# Side-chain replacements in an antibody against a Clp protease subunit

The starting design was an antibody Fv, with heavy (HC) and light (LC) variable domains, placed against the ATP-dependent Clp protease proteolytic subunit from Eubacteriales.

Target sequence: MALVPVVVEQTGRGERSYDIFSRLLKDRIIFLGDQVNDATAGLIVAQLLFLEAEDPDKDIHLYINSPGGSITSGMAIYDTMQYIKPDVSTICIGMAASMGAFCWQQEQKEKD

Starting design: VH: QVQLKQSGPGLVAPSQSLSITCTVSGFPGGYYIVSWVRQPPGKGLEWLGVILVRGGTDYNSALKSRLTISKDNSKSQVFLKMNSLQSEDTARYYCASLGDNINALLYWGQGTSVTVSA VL: DVLMTQSPLSLPVSLGDQASISCRSSQSLLFSNGINFLEWYLQKPGQSPKLLIYKASNRLSGVPNRFSGSGSGTDFTLKISRVEAEDLGVYYCFQNYQLPYTFGGGTKLEIK

Here is the predicted structure of the unmutated complex.
Amino acid sequence: MALVPVVVEQTGRGERSYDIFSRLLKDRIIFLGDQVNDATAGLIVAQLLFLEAEDPDKDIHLYINSPGGSITSGMAIYDTMQYIKPDVSTICIGMAASMGAFCWQQEQKEKD
Amino acid sequence: QVQLKQSGPGLVAPSQSLSITCTVSGFPGGYYIVSWVRQPPGKGLEWLGVILVRGGTDYNSALKSRLTISKDNSKSQVFLKMNSLQSEDTARYYCASLGDNINALLYWGQGTSVTVSA
Amino acid sequence: DVLMTQSPLSLPVSLGDQASISCRSSQSLLFSNGINFLEWYLQKPGQSPKLLIYKASNRLSGVPNRFSGSGSGTDFTLKISRVEAEDLGVYYCFQNYQLPYTFGGGTKLEIK
């Protein structure tokens, strides 16, 4: 696993540091950059639920660069995207080979 | 246990349509991704296309205009339809699916032999 | 489309020999996380193809350890350390990196 960059942000109350993924989460950006399994899917689901609780009316952006994995775990992510109120847009970066289903699971808005 | 069972007799008629059904069972949650593969007599394997969990499809570039893959999730069935059959379409046709955790063609149907007379 | 070229087309062996089968792709099958999307299948006479190796080198559970896959990028090799009668048949490489997915032309392993 590569080192996770730390970023520093000036706030109204001073300087705050984040790992890069936590900082992007604050902007409602979630990355799925690993194989899909129970653990990784659980983390994505938790982030989706957290962002819904933060603001149910703002869009969420899920970036996907995944080599695939468990179909069942992938569907847990998909079902959560359908369940929550915010629209979730999916952006496939890199490949969509063995889990192409994730790249085509972006049309939640029509069902809301 | 995952099983793929194919149905459909050999078709012997030029310019007709091919229809093959693949009935799937044993997948957790009822989620499955199925590819179709054919093999002409004495020749190699040719990937034809795939249907994803929610019904999205993609096809072999050379055959795209003649192929339709569809599914009926309520019956756990996947269908291959090919129009305008020619003698070159004589082959054994397989359905094959990904494993839940192994994203490769792990489970295979028994194959359906199709003969198209000249 | 990604072209998959296998060699040799026919590989006559005696039982107990080592066998080596080559597969070359027209494009790299290497994903950014180090995974190669290359599979090996064996088709015994009168049978459906069977998966042997996925991700270039991972043996499917139940496949004998005399089978090994290696290579990366565009060049891949399947080796059988000691050929047994049950290993005879046609071997295919297959890429599932980029749609449309494609098979190699096959290598027939047969007795001299």
């Amino acid at each position: 696993m590569a080192l996770v960059p730390v970023v520093v942000e000036q706030t109204g109350r001073g300087e705050r540091s984040y790992d890069i993924f936590s900082r992007l989460l604050k902007d409602r950006i979630i990355f799925l950059g690993d194989q899909v399994n129970d653990a990784t899917a659980g983390l994505i689901v938790a982030q989706l639920l957290f962002l819904e609780a933060e603001d149910p009316d703002k869009d969420i952006h899920l970036y996907i660069n995944s080599p695939g994995g468990s179909i069942t775990s992938g569907m847990a992510i998909y079902d959560t995207m359908q369940y929550i109120k915010p629209d979730v847009s999916t952006i496939c970066i890199g490949m969509a080979a063995s889990m192409g289903a994730f790249c085509w699971q972006q049309e939640q808005k029509e069902k809301d | 246990q995952v099983q793929l069972k194919q149905s459909g007799p050999g078709l012997v008629a030029p310019s007709q349509s091919l229809s093959i059904t693949c009935t799937v069972s044993g997948f957790p949650g009822g989620y499955y991704i199925v590819s179709w593969v054919r093999q002409p007599p004495g020749k190699g394997l040719e990937w034809l296309g795939v249907i994803l969990v929610r019904g999205g499809t993609d096809y072999n570039s050379a055959l795209k205009s003649r192929l339709t893959i569809s599914k009926d999730n309520s019956k756990s069935q996947v269908f291959l339809k090919m129009n305008s059959l020619q003698s070159e379409d004589t082959a054994r046709y397989y359905c094959a699916s990904l494993g839940d955790n192994i994203n490769a063609l792990l489970y295979w149907g028994q194959g359906t032999s199709v003969t198209v007379s000249a | 489309d990604v072209l998959m070229t296998q060699s040799p087309l026919s590989l006559p062996v005696s039982l107990g020999d080592q066998a080596s089968i080559s597969c070359r792709s027209s494009q790299s099958l290497l994903f950014s996380n180090g995974i190669n999307f290359l599979e090996w299948y064996l088709q015994k006479p009168g049978q459906s193809p069977k998966l042997l190796i996925y991700k270039a080198s991972n043996r499917l559970s139940g496949v004998p350890n005399r089978f090994s896959g290696s290579g990366s990028g565009t060049d891949f090799t399947l080796k059988i350390s000691r050929v047994e009668a049950e290993d005879l048949g046609v071997y295919y490489c297959f890429q599932n990196y980029q749609l449309p997915y494609t098979f190699g032309g096959g290598t027939k392993l047969e007795i001299k």

All structures and binding effects described here were predicted by computation, and none was measured. Numbering runs sequentially along each chain, without an antibody numbering scheme, and residues lacking an HC or LC label belong to the target.

The third HC loop hydrogen-bonded along Gly69 to Thr72, while the first and second reached helical residues including Ile71, Met75 and Tyr78. The first LC loop gathered around Pro67.

## Aspartate, valine and leucine in place of HC Ile33, Gly99 and Asp100

HC Ile33 packed against Ile71, which HC Gly99 grazed. HC Asp100 hydrogen-bonded to Ser70, Thr72 and the Ile71 backbone. With all three replaced, computed binding went down sharply, and no reliable pose emerged. Putting charge beside Ile71 or removing polar bonds could have been responsible, but the effects were not separable.

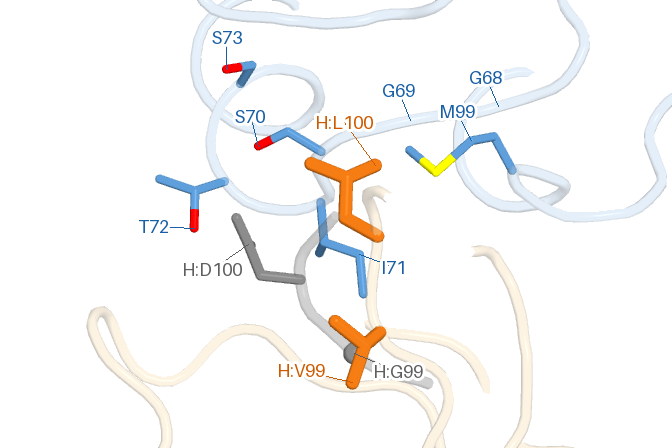
HC Leu100 and HC Val99 are overlaid on the earlier pose near Ser70, Ile71 and Thr72, with old side chains gray, new ones orange and target residues blue. Throughout, dashed lines are the polar contacts of just the one model drawn; a bond that most other predictions lack is treated as absent in the text.

## Arginine in place of HC Asp100

This variant changed only the aspartate that bonded to Ser70 and Thr72. It scored far below the starting design and could not be placed confidently. Arginine is long and donates hydrogen bonds, so it probably could not substitute for a short acceptor.

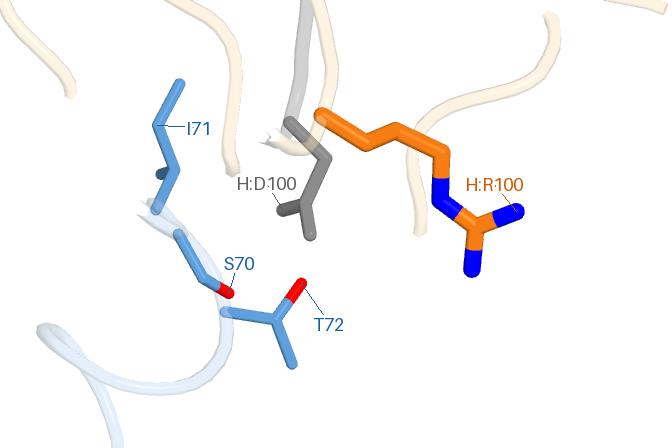
Arginine in place of HC Asp100 is overlaid on the earlier pose beside Ser70, Ile71 and Thr72.

## Histidine in place of HC Asp100

Histidine offered the same Ser70 to Thr72 stretch a polar ring. The calculation strongly disfavored it, leaving the pose uncertain. Although histidine can accept hydrogen bonds, its ring may have been the wrong shape.

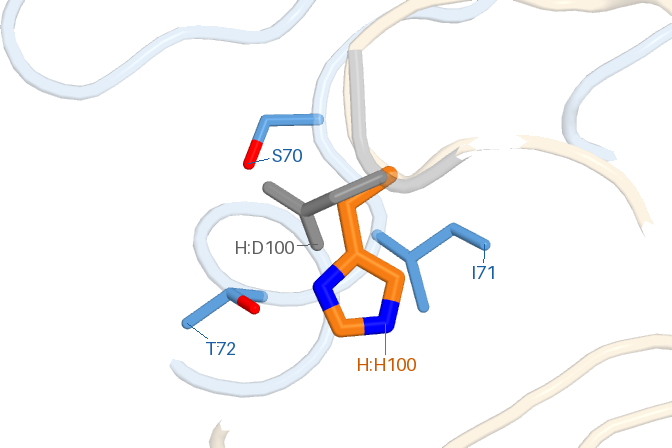
Histidine in place of HC Asp100 is overlaid on the earlier pose beside Ser70, Ile71 and Thr72.

## Tyrosine and glycine in place of LC Phe37 and Tyr97

LC Phe37 rested on Pro67, and LC Tyr97 brushed Met95 and Ala97. Together the replacements were predicted to diminish binding greatly, with no dependable pose. The added hydroxyl may have crowded the interface, or glycine may have loosened its loop.

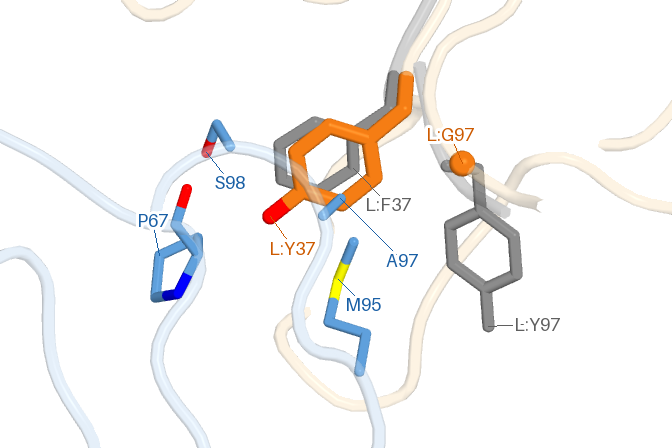
LC Tyr37 and LC Gly97 are overlaid on the earlier pose near Pro67, Met95 and Ala97.

## Proline in place of HC Asp100

The aspartate used its backbone to bond with Ile71 and its side chain to reach Ser70 and Thr72. Proline scored far below it and yielded no trustworthy pose. Lacking both a backbone NH and a polar side chain, proline probably could not sustain this network.

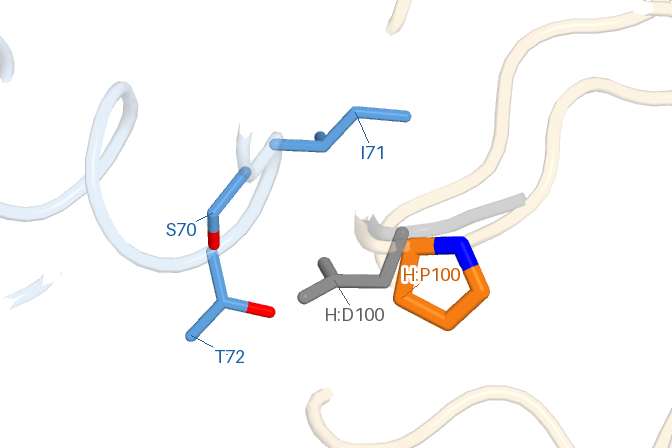
Proline in place of HC Asp100 is overlaid on the earlier pose beside Ser70, Ile71 and Thr72.

## Lysine in place of LC Asn33

LC Asn33 lay against Pro67. With lysine there, computed binding went up, making this the best design so far. The lysine hydrogen-bonded to the Gly33 backbone and formed a salt bridge with Asp34, suggesting that its length and charge reached partners asparagine could not.

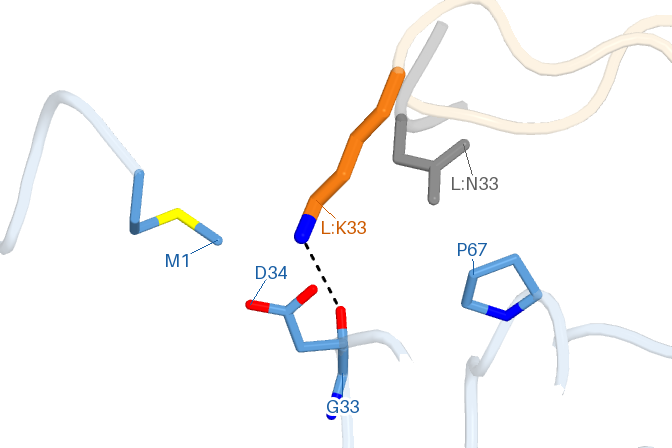
Lysine in place of LC Asn33 is shown with Gly33, Asp34 and Pro67.

## Asparagine, lysine and asparagine in place of HC Gly56, Asp58 and Asp100

HC Gly56 and HC Asp58 only skimmed Gln105 and Trp104, respectively, while HC Asp100 held Ser70 to Thr72. The calculation favored this variant over the best design so far, and all three replacements were carried forward.

HC Asn56 lay lightly against Gln106 and Glu107, and HC Lys58 packed on Gln106. HC Asn100 kept bonds to Ile71 and Thr72, plausibly because it resembles aspartate in shape. Less negative charge near Glu107 may have helped, though no replacement could be credited individually.

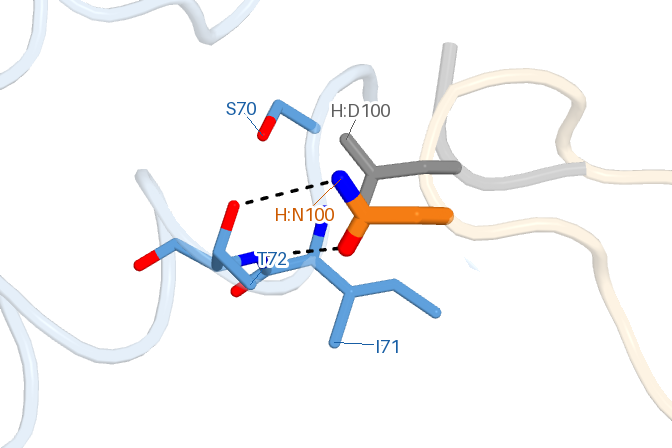
Asparagine in place of HC Asp100 is shown with Ser70, Ile71 and Thr72.

## Tyrosine in place of HC Arg54, and leucine in place of LC Tyr97 and Tyr101

HC Arg54 contacted Met75, Tyr78 and Glu107 and formed a salt bridge with Asp79. LC Tyr97 grazed Met95 through Ser98, and LC Tyr101 bonded to the Ala97 and Met99 backbones. The variant scored below the best design so far.

HC Tyr54 exchanged the salt bridge for a hydrogen bond and lost Glu107. LC Leu97 remained peripheral, while LC Leu101 merely packed on Met99. The lost polar contacts were a likely cost.

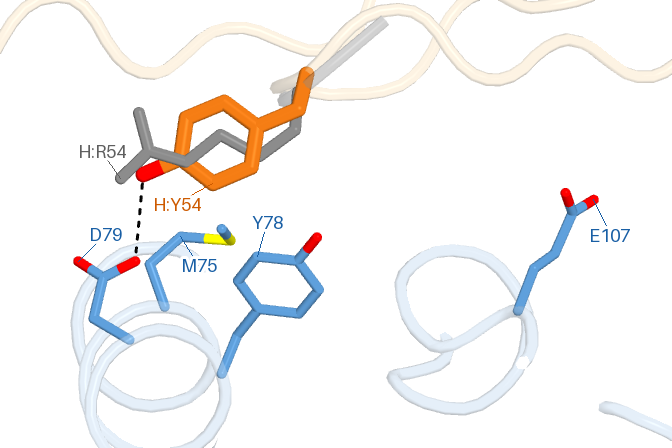
Tyrosine in place of HC Arg54 is shown with Met75, Tyr78, Asp79 and Glu107.

## Valine in place of LC Ile35

LC Ile35 packed against Pro67. Shortening it left computed binding essentially unchanged, and isoleucine stayed. Valine made only glancing contact with Pro67, but HC Asn100 gained a bond to Ser70 and LC Phe94 settled on Met99, perhaps compensating.

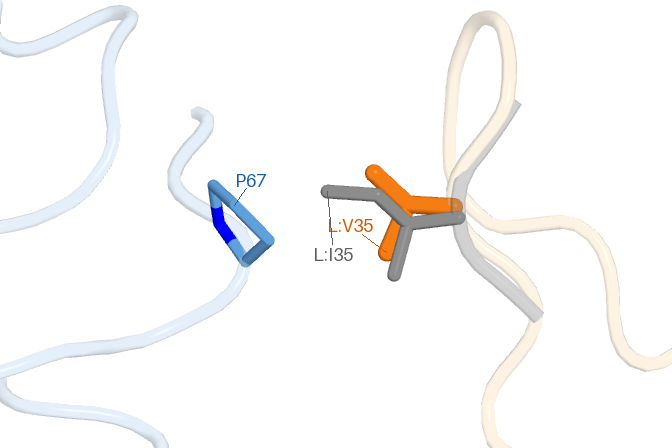
Valine in place of LC Ile35 is shown with Pro67.

## Phenylalanine in place of HC Leu52 and Leu105

HC Leu52 leaned on Phe102, and HC Leu105 scarcely reached Met99. The pair of replacements was predicted to boost binding and became part of the best design so far.

Both rings packed on Met99, with HC Phe52 also meeting Trp104. HC Asn56 gained bonds to Glu107 and the Trp104 backbone. Larger aromatic faces probably enclosed the flexible methionine more fully.

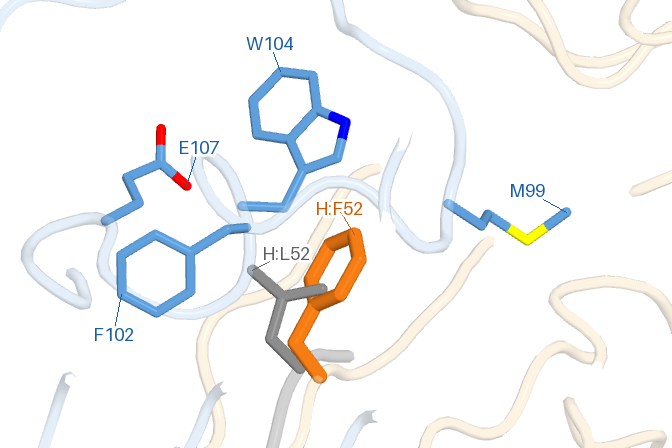
Phenylalanine in place of HC Leu52 is shown with Met99, Phe102, Trp104 and Glu107.

## Glycine, aspartate and leucine in place of HC Asn56, HC Asn100 and LC Tyr97

HC Asn56 bonded to Trp104 and Glu107, HC Asn100 held Ser70 to Thr72, and LC Tyr97 brushed Ala97 and Ser98. Computed binding went down steeply.

HC Gly56 made no lasting contact, and HC Arg54 lost its bonds to Tyr78 and Glu107. HC Asp100 preserved the hydrogen bonds, and LC Leu97 gained contact with Ala96 and Ala97. This pointed to the second HC loop as a possible source of the loss.

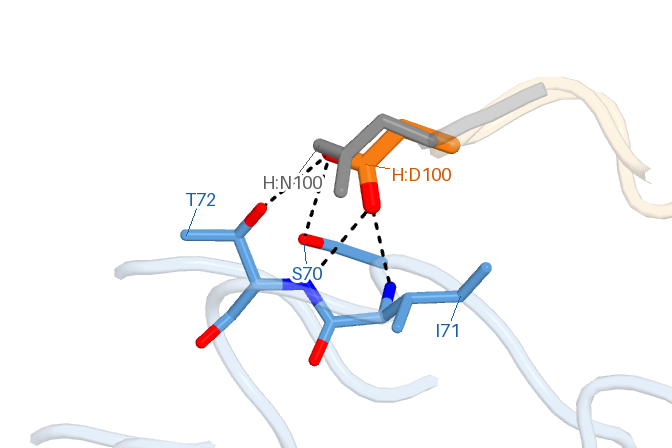
Aspartate in place of HC Asn100 is shown with Ser70, Ile71 and Thr72.

## Aspartate and leucine in place of HC Asn100 and Phe105

HC Asn100 both bonded to and packed against Thr72, while HC Phe105 covered Met99. Restoring the starting residues was disfavored by the calculation.

Aspartate kept the hydrogen bonds but lost the Thr72 packing, leucine still reached Met99, and LC Tyr101 lost a bond to Trp104. These modest shifts did not reveal which replacement mattered.

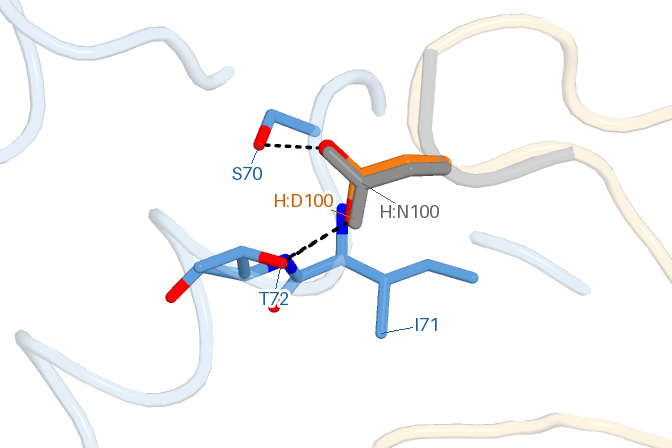
HC Asp100, replacing asparagine, is shown beside Ser70, Ile71 and Thr72.

## Phenylalanine and tyrosine in place of HC Ile33 and LC Lys55

HC Ile33 sat against Ile71, and LC Lys55 by now only grazed Gln35. This variant scored far below the best design so far.

Neither ring packed firmly. HC Asn103 also lost its hold on Gly69, and HC Arg54 its bond to Glu107, suggesting that added bulk disturbed the neighboring loops.

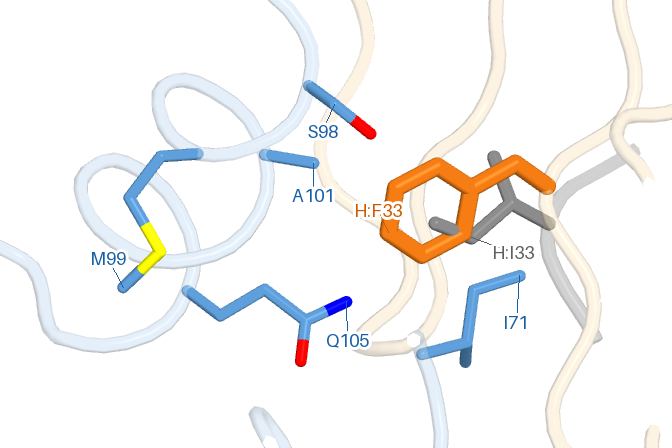
Phenylalanine in place of HC Ile33 is shown with Ile71, Ser98, Met99 and Gln105.

## Tyrosine in place of LC Phe94

LC Phe94 packed on Met99. Adding a hydroxyl was predicted to diminish binding. Tyrosine hardly touched Met99, and HC Arg54 and HC Asn56 lost bonds to Glu107. The polar tip probably fitted poorly in this nonpolar cluster.

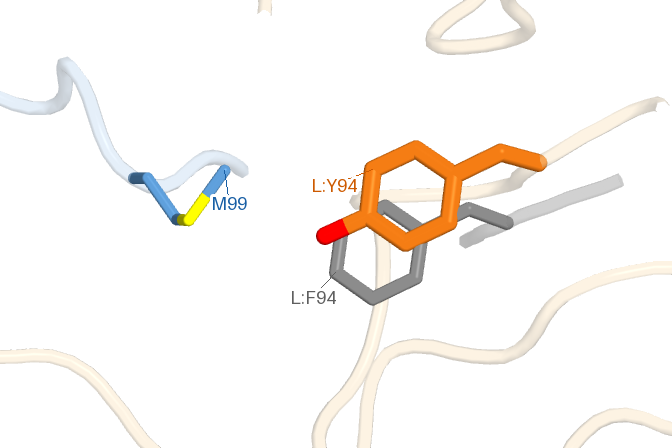
Tyrosine in place of LC Phe94 is shown with Met99.

## Arginine in place of HC Asn103

HC Asn103 bonded to the Gly69 backbone and nestled against Gly69 and Gly100. The calculation heavily disfavored arginine and found no convincing pose. Such close approach to glycines likely left little room for a long, charged side chain.

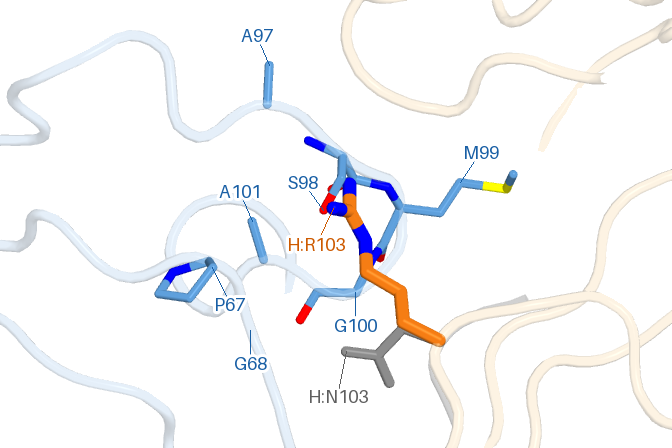
Arginine in place of HC Asn103 is overlaid on the earlier pose near Gly68, Ser98, Met99 and Gly100.

## The final design and what the predictions favor

The best design overall carried HC Phe52, Asn56, Lys58, Asn100 and Phe105, together with LC Lys33. It scored far above the start, with a confidently predicted interface.

Final design: VH: QVQLKQSGPGLVAPSQSLSITCTVSGFPGGYYIVSWVRQPPGKGLEWLGVIFVRGNTKYNSALKSRLTISKDNSKSQVFLKMNSLQSEDTARYYCASLGNNINAFLYWGQGTSVTVSA VL: DVLMTQSPLSLPVSLGDQASISCRSSQSLLFSKGINFLEWYLQKPGQSPKLLIYKASNRLSGVPNRFSGSGSGTDFTLKISRVEAEDLGVYYCFQNYQLPYTFGGGTKLEIK

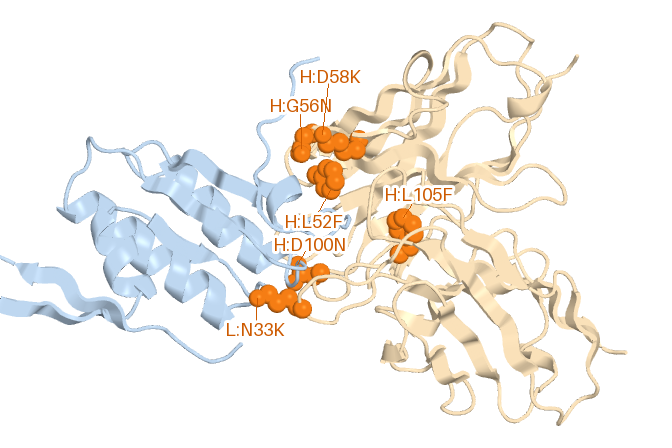
The final complex has the target pale blue, the binder pale orange and side chains differing from the start as orange spheres.

The predictions favored compact polar side chains along Gly69 to Thr72: asparagine at HC 103, and asparagine or aspartate at HC 100. Around Met99 they favored phenylalanines at HC 52, HC 105 and LC 94, with LC Tyr101 bonding to the target backbone. Ile71 and Pro67 had nonpolar partners, although LC 35 tolerated valine.

At the edges, the favored design placed LC Lys33 by the Gly33 backbone, and HC Arg54, Asn56 and Lys58 toward Tyr78, Trp104 and Glu107. The clearest things to avoid were arginine, histidine or proline at HC 100, arginine at HC 103 and tyrosine at LC 94. Replacing HC Ile33 or LC Tyr97 always accompanied lower computed binding, but neither was tested alone.